# Mutating an antibody Fv against an anti-anti-sigma factor

The target is an anti-anti-sigma factor from Betaproteobacteria.

Target sequence: MPVSEKTRDGGKVLCINGGMTIFEAVELREQLSAALTAAPERLAVDLSGVEEIDTAGTQLLIALKRQAAKEGKALEYCLHSAAVLGVIDLLNLAGALGDPVLVASAG

Starting Fv, numbered sequentially along each chain: VH: EVQLVQSGAEVKKPGESLRISCKGSGYNFTDGELEWVRQMPGKGLEWMGDILPEYGVTTYSPSFQGHVTISADKSISTAYLQWSSLKASDTAMYYCARLDYNEYEMDSYWGQGTLVTVSS VL: DIVMTQTPLSLPVTPGEPASISCKSSQSLRYKSNGVNMLTWYLQKPGQSPQLLIYWASNRASGVPDRFSGSGSGTDFTLKISRVEAEDVGVYYCQNVKGLLHTFGQGTKLEIK

Co-folded model of the target and the binder:
């Protein structure tokens, strides 16, 4: 189950767990793109469970932000794993993704 | 058939600028990544970085960060490698390559190489 | 950053004999989610561009003879040629393709002695 849901502040948050690689990219793209389209105004995605990420996963993060802009919706990446933080730092993507970089705490 | 055709050999002097090109055909150029690889005379392959042409996002090897610029023009299916000021140590063969893979398999396609010679 | 180390760097071989090349990575190339080892092997014949031999540690690329085989997992990988032929001369490279930085090993030059 690469995508799960939880509640935060009364709203739905999608959690990605495991890999964001070429091996998961098709399924993740379908699930997250559909969720973004179904959302009325915004979607929050928690990346703290992302253990592994490659070029396909990076493309997906960027593509979803562009889709959100096209659809007039707010997409938030609300927590980041060490793997995702590494990609953000390497590619200088913090500004391009537009979200505060937050590390998940225990709990 | 996937093909990557690179621009011709270059002979330059230190301090000059240069842009070499890699034109892709036979596939959707914006689908996936295109990589640049340096091979200095008599030496091994060195991964320089890549570009995601759809988004213009580049990854550089730490060894090449700030020394070259990778870019692409997706309207003509072409990637570029560029120097603002060449050094003699930039003398090398430069390859572009495409990694073409999905969840089941992988292939790779390489350009023919562009020899860049930088000398006084 | 993942460092790729090949041994030997030079490999003289008698035609018809086997050859073996080692590649070691400073970090695991294995994805936890599915166990796939993200390592490729290339051959660069004299005067040519590199060509893919093995992907994901053990899969032969299209058109590659079955005398070539790859094995290994995690940080230790091996390319084997069961019976070396004259056309196998060149430099063999392993490459990490896990994540975003795709580093090469130093290369192993295979020569007929």
């Amino acid at each position: 189950m690469p995508v799960s849901e939880k509640t935060r502040d009364g709203g739905k948050v999608l959690c990605i767990n495991g890999g964001m690689t070429i091996f998961e990219a098709v399924e993740l793209r379908e699930q997250l793109s559909a969720a973004l389209t179904a959302a009325p105004e915004r979607l929050a995605v928690d990346l703290s469970g992302v253990e592994e990420i490659d070029t396909a996963g990076t493309q997906l993060l960027i593509a979803l932000k562009r889709q959100a802009a096209k659809e007039g919706k707010a997409l938030e990446y609300c927590l980041h794993s060490a793997a995702v933080l590494g990609v953000i730092d390497l590619l200088n993507l913090a500004g391009a993704l537009g979200d505060p970089v937050l590390v998940a705490s225990a709990g | 058939e996937v093909q990557l055709v690179q621009s011709g050999a270059e002979v330059k002097k230190p301090g000059e600028s240069l842009r070499i090109s890699c034109k892709g055909s036979g596939y959707n150029f914006t689908d996936g990544e295109l990589e640049w690889v340096r091979q200095m005379p008599g030496k091994g392959l060195e991964w320089m970085g890549d570009i995601l042409p759809e988004y213009g996002v580049t990854t550089y090897s730490p060894s090449f960060q700030g020394h070259v610029t990778i870019s692409a023009d997706k309207s003509i299916s072409t990637a570029y490698l560029q120097w603002s000021s060449l050094k003699a140590s930039d003398t090398a063969m430069y390859y572009c390559a495409r990694l073409d893979y999905n969840e089941y398999e992988m292939d790779s396609y390489w350009g023919q190489g562009t020899l860049v010679t930088v000398s006084s | 950053d993942i460092v790729m180390t090949q041994t030997p760097l030079s490999l003289p071989v008698t035609p018809g004999e086997p050859a073996s090349i080692s590649c070691k990575s400073s970090q695991s190339l294995r994805y936890k989610s599915n166990g796939v080892n993200m390592l490729t092997w290339y051959l660069q014949k004299p005067g040519q561009s590199p060509q893919l031999l093995i992907y994901w540690a053990s899969n032969r690329a299209s058109g590659v003879p079955d005398r070539f085989s790859g094995s290994g997992s995690g940080t230790d990988f091996t390319l084997k040629i069961s019976r070396v032929e004259a056309e196998d001369v060149g430099v063999y490279y392993c490459q990490n393709v896990k994540g975003l930085l795709h580093t090469f090993g130093q290369g192993t030059k295979l020569e007929i002695k």

All structures here are computed rather than measured, so every effect on binding is a prediction.

## Trial 1

With phenylalanine in place of VH Tyr55, the modelled interface is essentially unchanged, and the starting design is kept. Either ring at this CDR-H2 position lies against target Gln59, Ile62 and Arg66, suggesting that the hydroxyl contributes little.

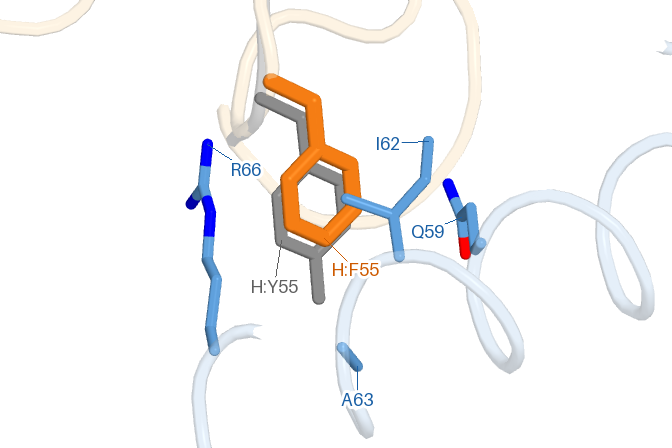
Phenylalanine (orange) in place of VH Tyr55 (gray), with target Gln59, Ile62, Ala63 and Arg66 (blue). Each close-up shows one of several predicted models, with close polar atoms joined by dashes; only those that persist from model to model count as bonds in the text.

## Trial 2

This trial puts aspartate in place of VH Tyr55 and lysine in place of both VL Tyr31 and VL Leu100. The modelled interface deteriorates sharply.

No reliable pose emerges, so only the old contacts can guide us. Besides the VH ring, the design gives up a CDR-L1 ring against target Thr21, Phe23 and Glu52, and a CDR-L3 leucine against target Val87 and Leu91. Burying charges on these partly nonpolar surfaces is probably costly, though no single mutation can be blamed.

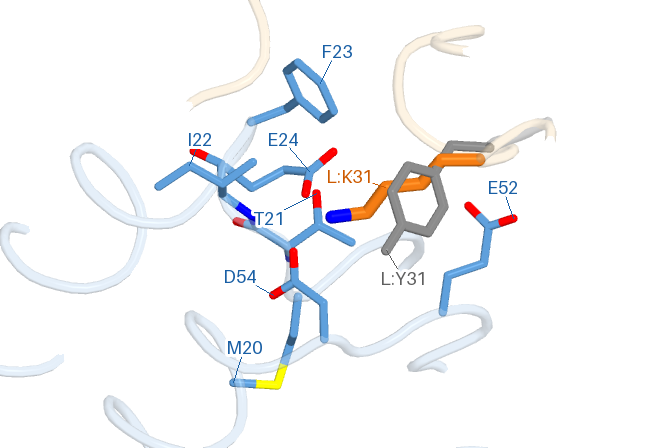
Lysine in place of VL Tyr31, laid onto the earlier pose beside target Thr21, Phe23 and Glu52.

## Trial 3

Histidine in place of VL Lys32 leaves the modelled interface about level and is not retained. This CDR-L1 residue keeps its backbone hydrogen bond to target Glu52 and adds a hydrogen bond to target Glu51. An extra bond need not help, perhaps because it merely replaces one to water.

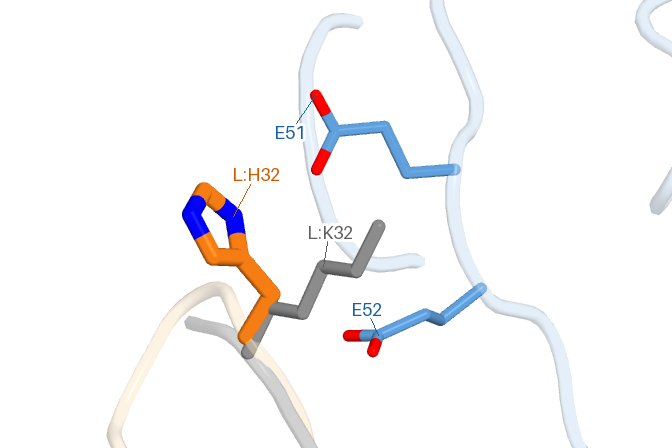
Histidine in place of VL Lys32, near target Glu51 and Glu52.

## Trial 4

With isoleucine in place of VH Leu52, arginine in place of VH Glu103 and isoleucine in place of VL Leu100, the modelled interface improves. This becomes the best design so far.

VL Ile100 keeps the leucine's contacts with target Val87 and Leu91 and also reaches Asp54, Thr55 and Leu90, so its branching may suit this largely hydrophobic patch. VH Ile52 still meets target Thr55 and Gln59. VH Arg103, in CDR-H3, still meets target Phe23, and its positive charge may suit the acidic residues nearby. The credit cannot be divided among the three.

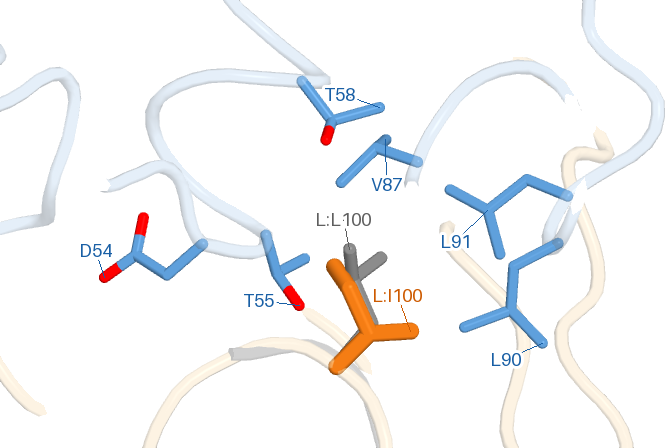
Isoleucine in place of VL Leu100, with target Asp54, Thr55, Val87, Leu90 and Leu91.

## Trial 5

Threonine in place of VH Asn102 makes no appreciable difference to the modelled interface and is set aside. Both side chains only graze target Ile22, leaving this CDR-H3 position little to influence.

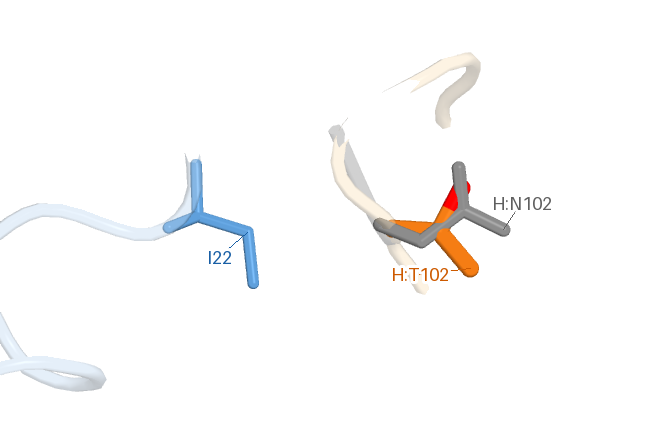
Threonine in place of VH Asn102, beside target Ile22.

## Trial 6

Serine in place of VH Tyr55 comes with lysine in place of VL Ser33. The modelled interface deteriorates severely.

The tyrosine covers target Gln59, Ile62, Ala63 and Arg66, while VL Ser33 hydrogen-bonds to target Glu24. The variant cannot be placed with confidence. Losing the ring's broad surface and lengthening a small CDR-L1 side chain could both contribute.

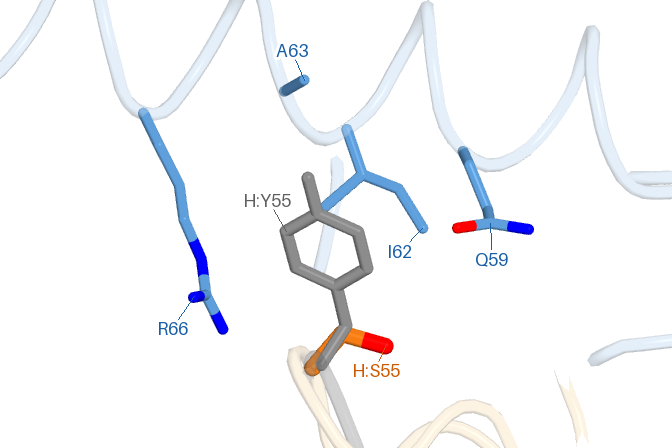
Serine in place of VH Tyr55, laid onto the earlier pose beside target Gln59, Ile62, Ala63 and Arg66.

## Trial 7

Serine goes in place of VL Asn34, and the modelled interface improves. The mutation joins the best design so far.

Both residues rest against target Phe23, but neighbouring VL Ser33 switches its hydrogen bond from target Glu24 to the backbone of Gly19. The smaller side chain may let CDR-L1 settle more favorably, even though VH Thr59 loses contact with target Leu91.

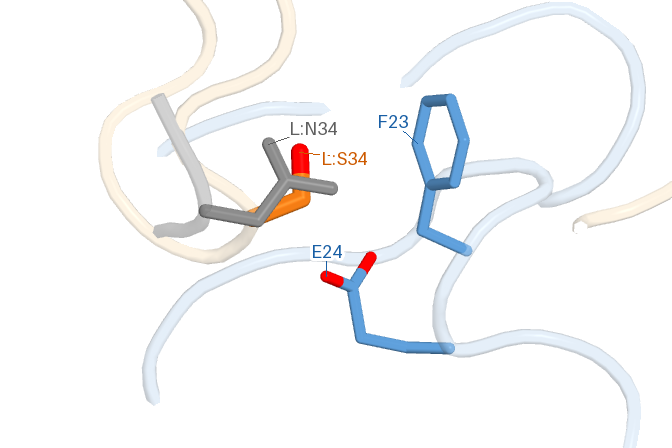
Serine in place of VL Asn34, with target Phe23 and Glu24.

## Trial 8

Two reversions, glutamate in place of VH Arg103 and asparagine in place of VL Ser34, accompany isoleucine in place of VL Val36. The modelled interface deteriorates.

All three positions still touch target Phe23, but the glutamate lacks the arginine's contact with target Val26, and VL Ser33 returns from target Gly19 to Glu24. Undoing trial 7 probably explains part of the decline; the other mutations' shares are unknown.

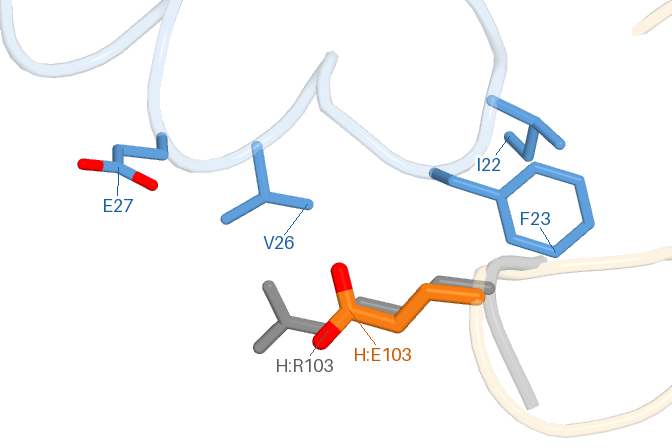
Glutamate in place of VH Arg103, with target Ile22, Phe23, Val26 and Glu27.

## Trial 9

VH receives lysine in place of Gly32, tryptophan in place of Tyr55 and histidine in place of Tyr101. The modelled interface holds steady, and none is carried forward.

The tryptophan keeps the tyrosine's contacts, touches target Ala63 and hydrogen-bonds to target Gln59. The histidine preserves packing against target Ile22, while the lysine finds no lasting partner. VH Glu54 loses its salt bridge to target Arg66, so gains and losses may cancel.

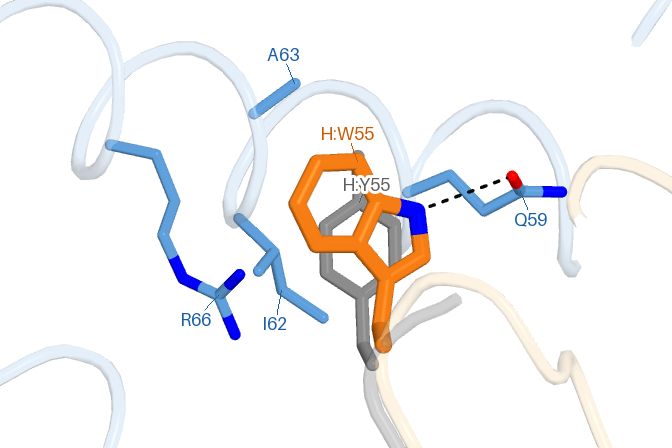
Tryptophan in place of VH Tyr55, with target Gln59, Ile62, Ala63 and Arg66.

## Trial 10

With proline in place of VH Gly32, the modelled interface fares much the same, and glycine stays. Either residue just brushes target Gln59. CDR-H1 apparently tolerates the stiffer backbone, although VH Glu33 loses its hydrogen bond to target Thr55.

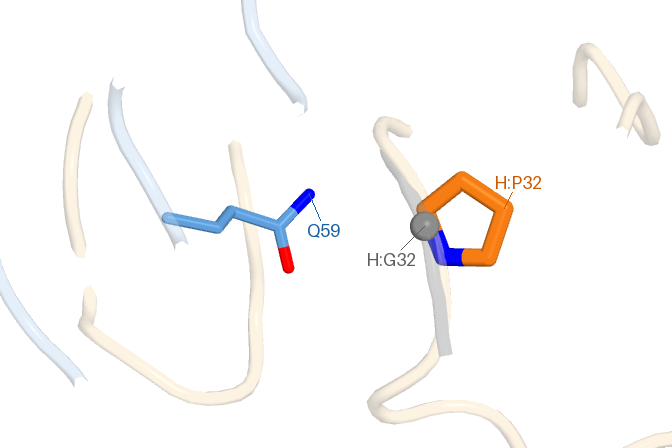
Proline in place of VH Gly32, near target Gln59.

## Trial 11

Phenylalanine in place of VH Tyr101 is paired with serine in place of VL Tyr31, and the modelled interface deteriorates greatly.

The phenylalanine keeps target Ile22 and adds Phe23. The serine hydrogen-bonds to target Glu52 but gives up the ring's packing across Thr21, Phe23 and Glu52. The pose shifts, taking VH Glu33 and VH Ile52 off target Thr55. Removing the VL ring, the larger chemical change, is the likelier cause.

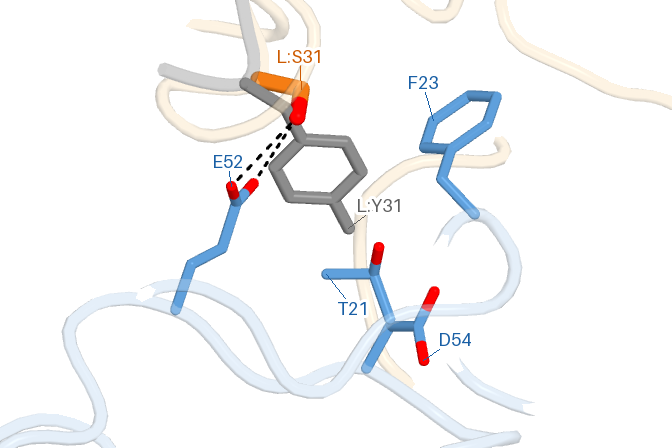
Serine in place of VL Tyr31, with target Thr21, Phe23, Glu52 and Asp54.

## Trial 12

With only lysine in place of VL Ser33, the modelled interface deteriorates. The lysine lies against target Glu24, but the hydrogen bonds to target Gly19 and Glu52 disappear. A short hydroxyl side chain seems to fit better than a long cation, despite the nearby acids. The decline is milder than in trial 6, suggesting that losing VH Tyr55 also matters there.

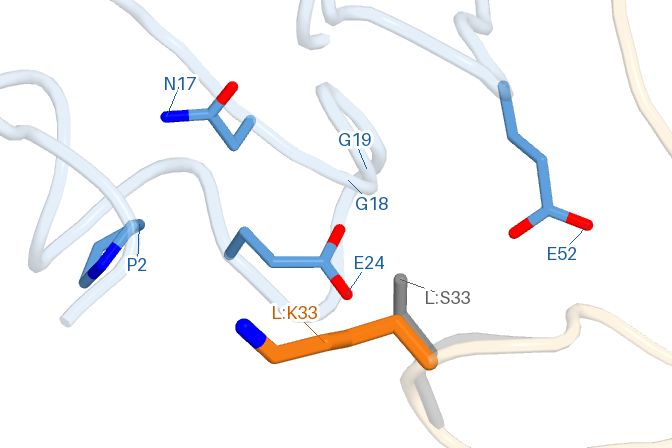
Lysine in place of VL Ser33, with target Gly19, Glu24 and Glu52.

## Trial 13

Lysine in place of VL Ser33 now comes with threonine in place of VH Glu33 and valine in place of VL Trp56. Against the best design so far, still that of trial 7, the modelled interface deteriorates.

The lysine again forfeits the serine's hydrogen bonds, and the threonine touches target Thr55 without bonding to it. In CDR-L2, valine scarcely reaches target Phe23, which the tryptophan covers, and VH Arg103 also leaves that ring. Uncovering it may hurt, but the lysine alone could account for a decline.

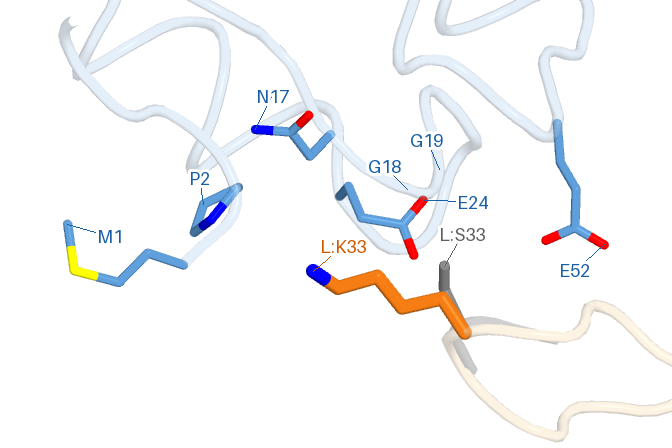
Lysine in place of VL Ser33, near target Gly18, Gly19, Glu24 and Glu52.

## Trial 14

VL takes glutamine in place of Arg30 and tyrosine in place of His102. The modelled interface improves, and both enter the best design so far.

The glutamine, like the arginine, only skims target Glu52. The CDR-L3 tyrosine just reaches target Thr55, whereas the histidine has no steady contact. VH Thr59 regains target Leu91, and VL Ile100 loses target Thr55. These small changes do not clearly explain the gain.

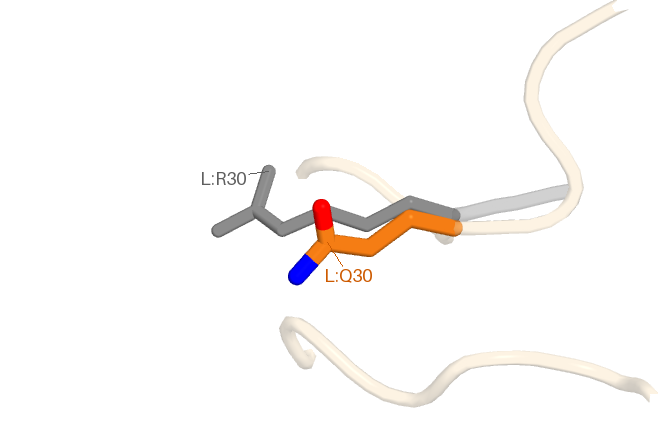
Glutamine in place of VL Arg30, with no target residue close enough to draw.

## Trial 15

Phenylalanine in place of VH Tyr101, now alone, leaves the modelled interface effectively unchanged and is not kept. Both rings meet target Ile22, so the hydroxyl appears dispensable. This strengthens the inference that trial 11 suffers mainly from losing VL Tyr31.

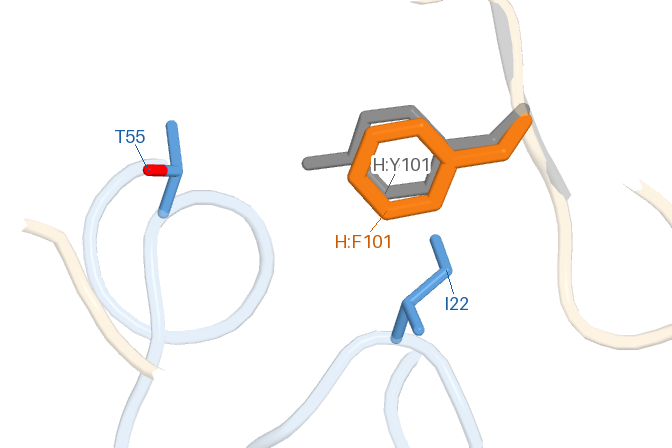
Phenylalanine in place of VH Tyr101, with target Ile22 and Thr55.

## Trial 16

Combining phenylalanine in place of VH Tyr101 with threonine in place of VH Asn102 scarcely alters the modelled interface, and neither is adopted. As before, the ring presses against target Ile22 while its neighbour stays at the margin.

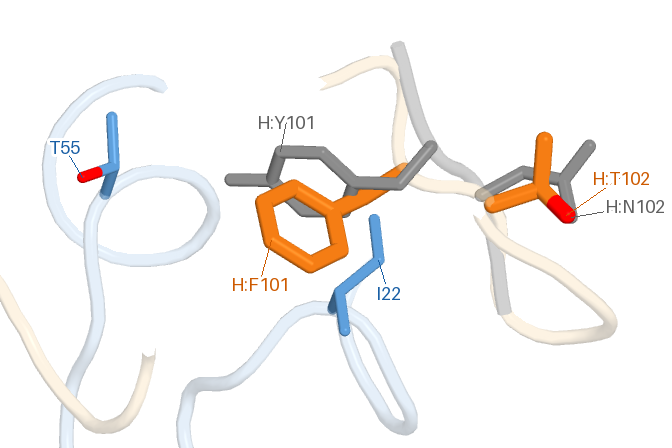
Phenylalanine in place of VH Tyr101 and threonine in place of VH Asn102, with target Ile22 and Thr55.

## Trial 17

Threonine in place of VH Asn102 returns by itself. The modelled interface stays level, so asparagine remains. Contact with target Ile22 is still faint, and VL Lys32 loses its salt bridge to target Glu51 at no evident cost.

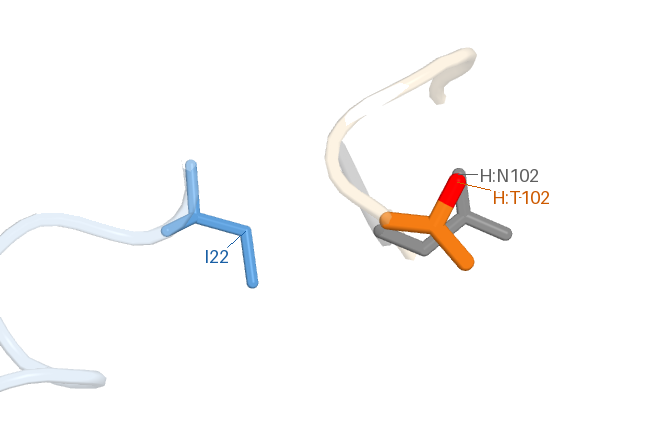
Threonine in place of VH Asn102, near target Ile22.

## What the predictions favor

The best design overall comes from trial 14, and its modelled interface is greatly improved over the start. It carries VH Ile52 and Arg103, with VL Gln30, Ser34, Ile100 and Tyr102.

Final sequences: VH: EVQLVQSGAEVKKPGESLRISCKGSGYNFTDGELEWVRQMPGKGLEWMGDIIPEYGVTTYSPSFQGHVTISADKSISTAYLQWSSLKASDTAMYYCARLDYNRYEMDSYWGQGTLVTVSS VL: DIVMTQTPLSLPVTPGEPASISCKSSQSLQYKSSGVNMLTWYLQKPGQSPQLLIYWASNRASGVPDRFSGSGSGTDFTLKISRVEAEDVGVYYCQNVKGILYTFGQGTKLEIK

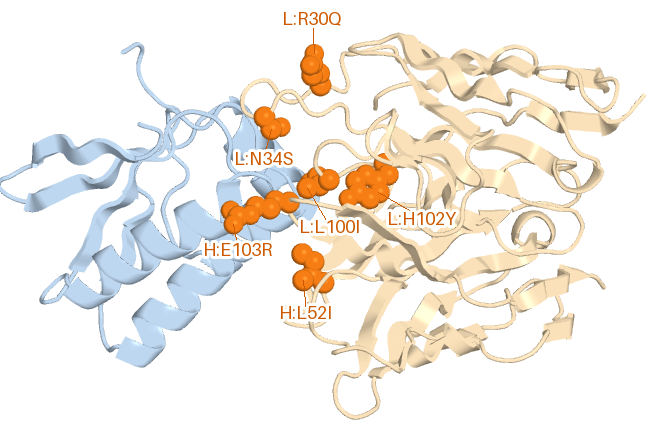
The final complex, with the target pale blue, the binder pale orange and side chains that differ from the start as orange spheres.

The predictions favor enclosing target Phe23, here with VL Tyr31, Ser34, Val36, Met38 and Trp56, plus VH Arg103, which also forms a salt bridge to target Glu27. The ring of VL Tyr31 looks especially important. Beside it, small polar residues are preferred: serine beats lysine at VL position 33 and asparagine at 34.

On the target's helices, they favor an aromatic residue at VH position 55 against Gln59, Ile62 and Arg66, and aliphatic side chains such as VL Ile100 against the patch of Val87, Leu90 and Leu91. The choice of ring at VH positions 55 and 101 seems flexible, and peripheral VH positions 32 and 102 offer no gain in these trials.

They argue against trading the rings of VH Tyr55 or VL Tyr31 for small or charged residues: every variant that does so, always alongside other mutations, has a far poorer modelled interface.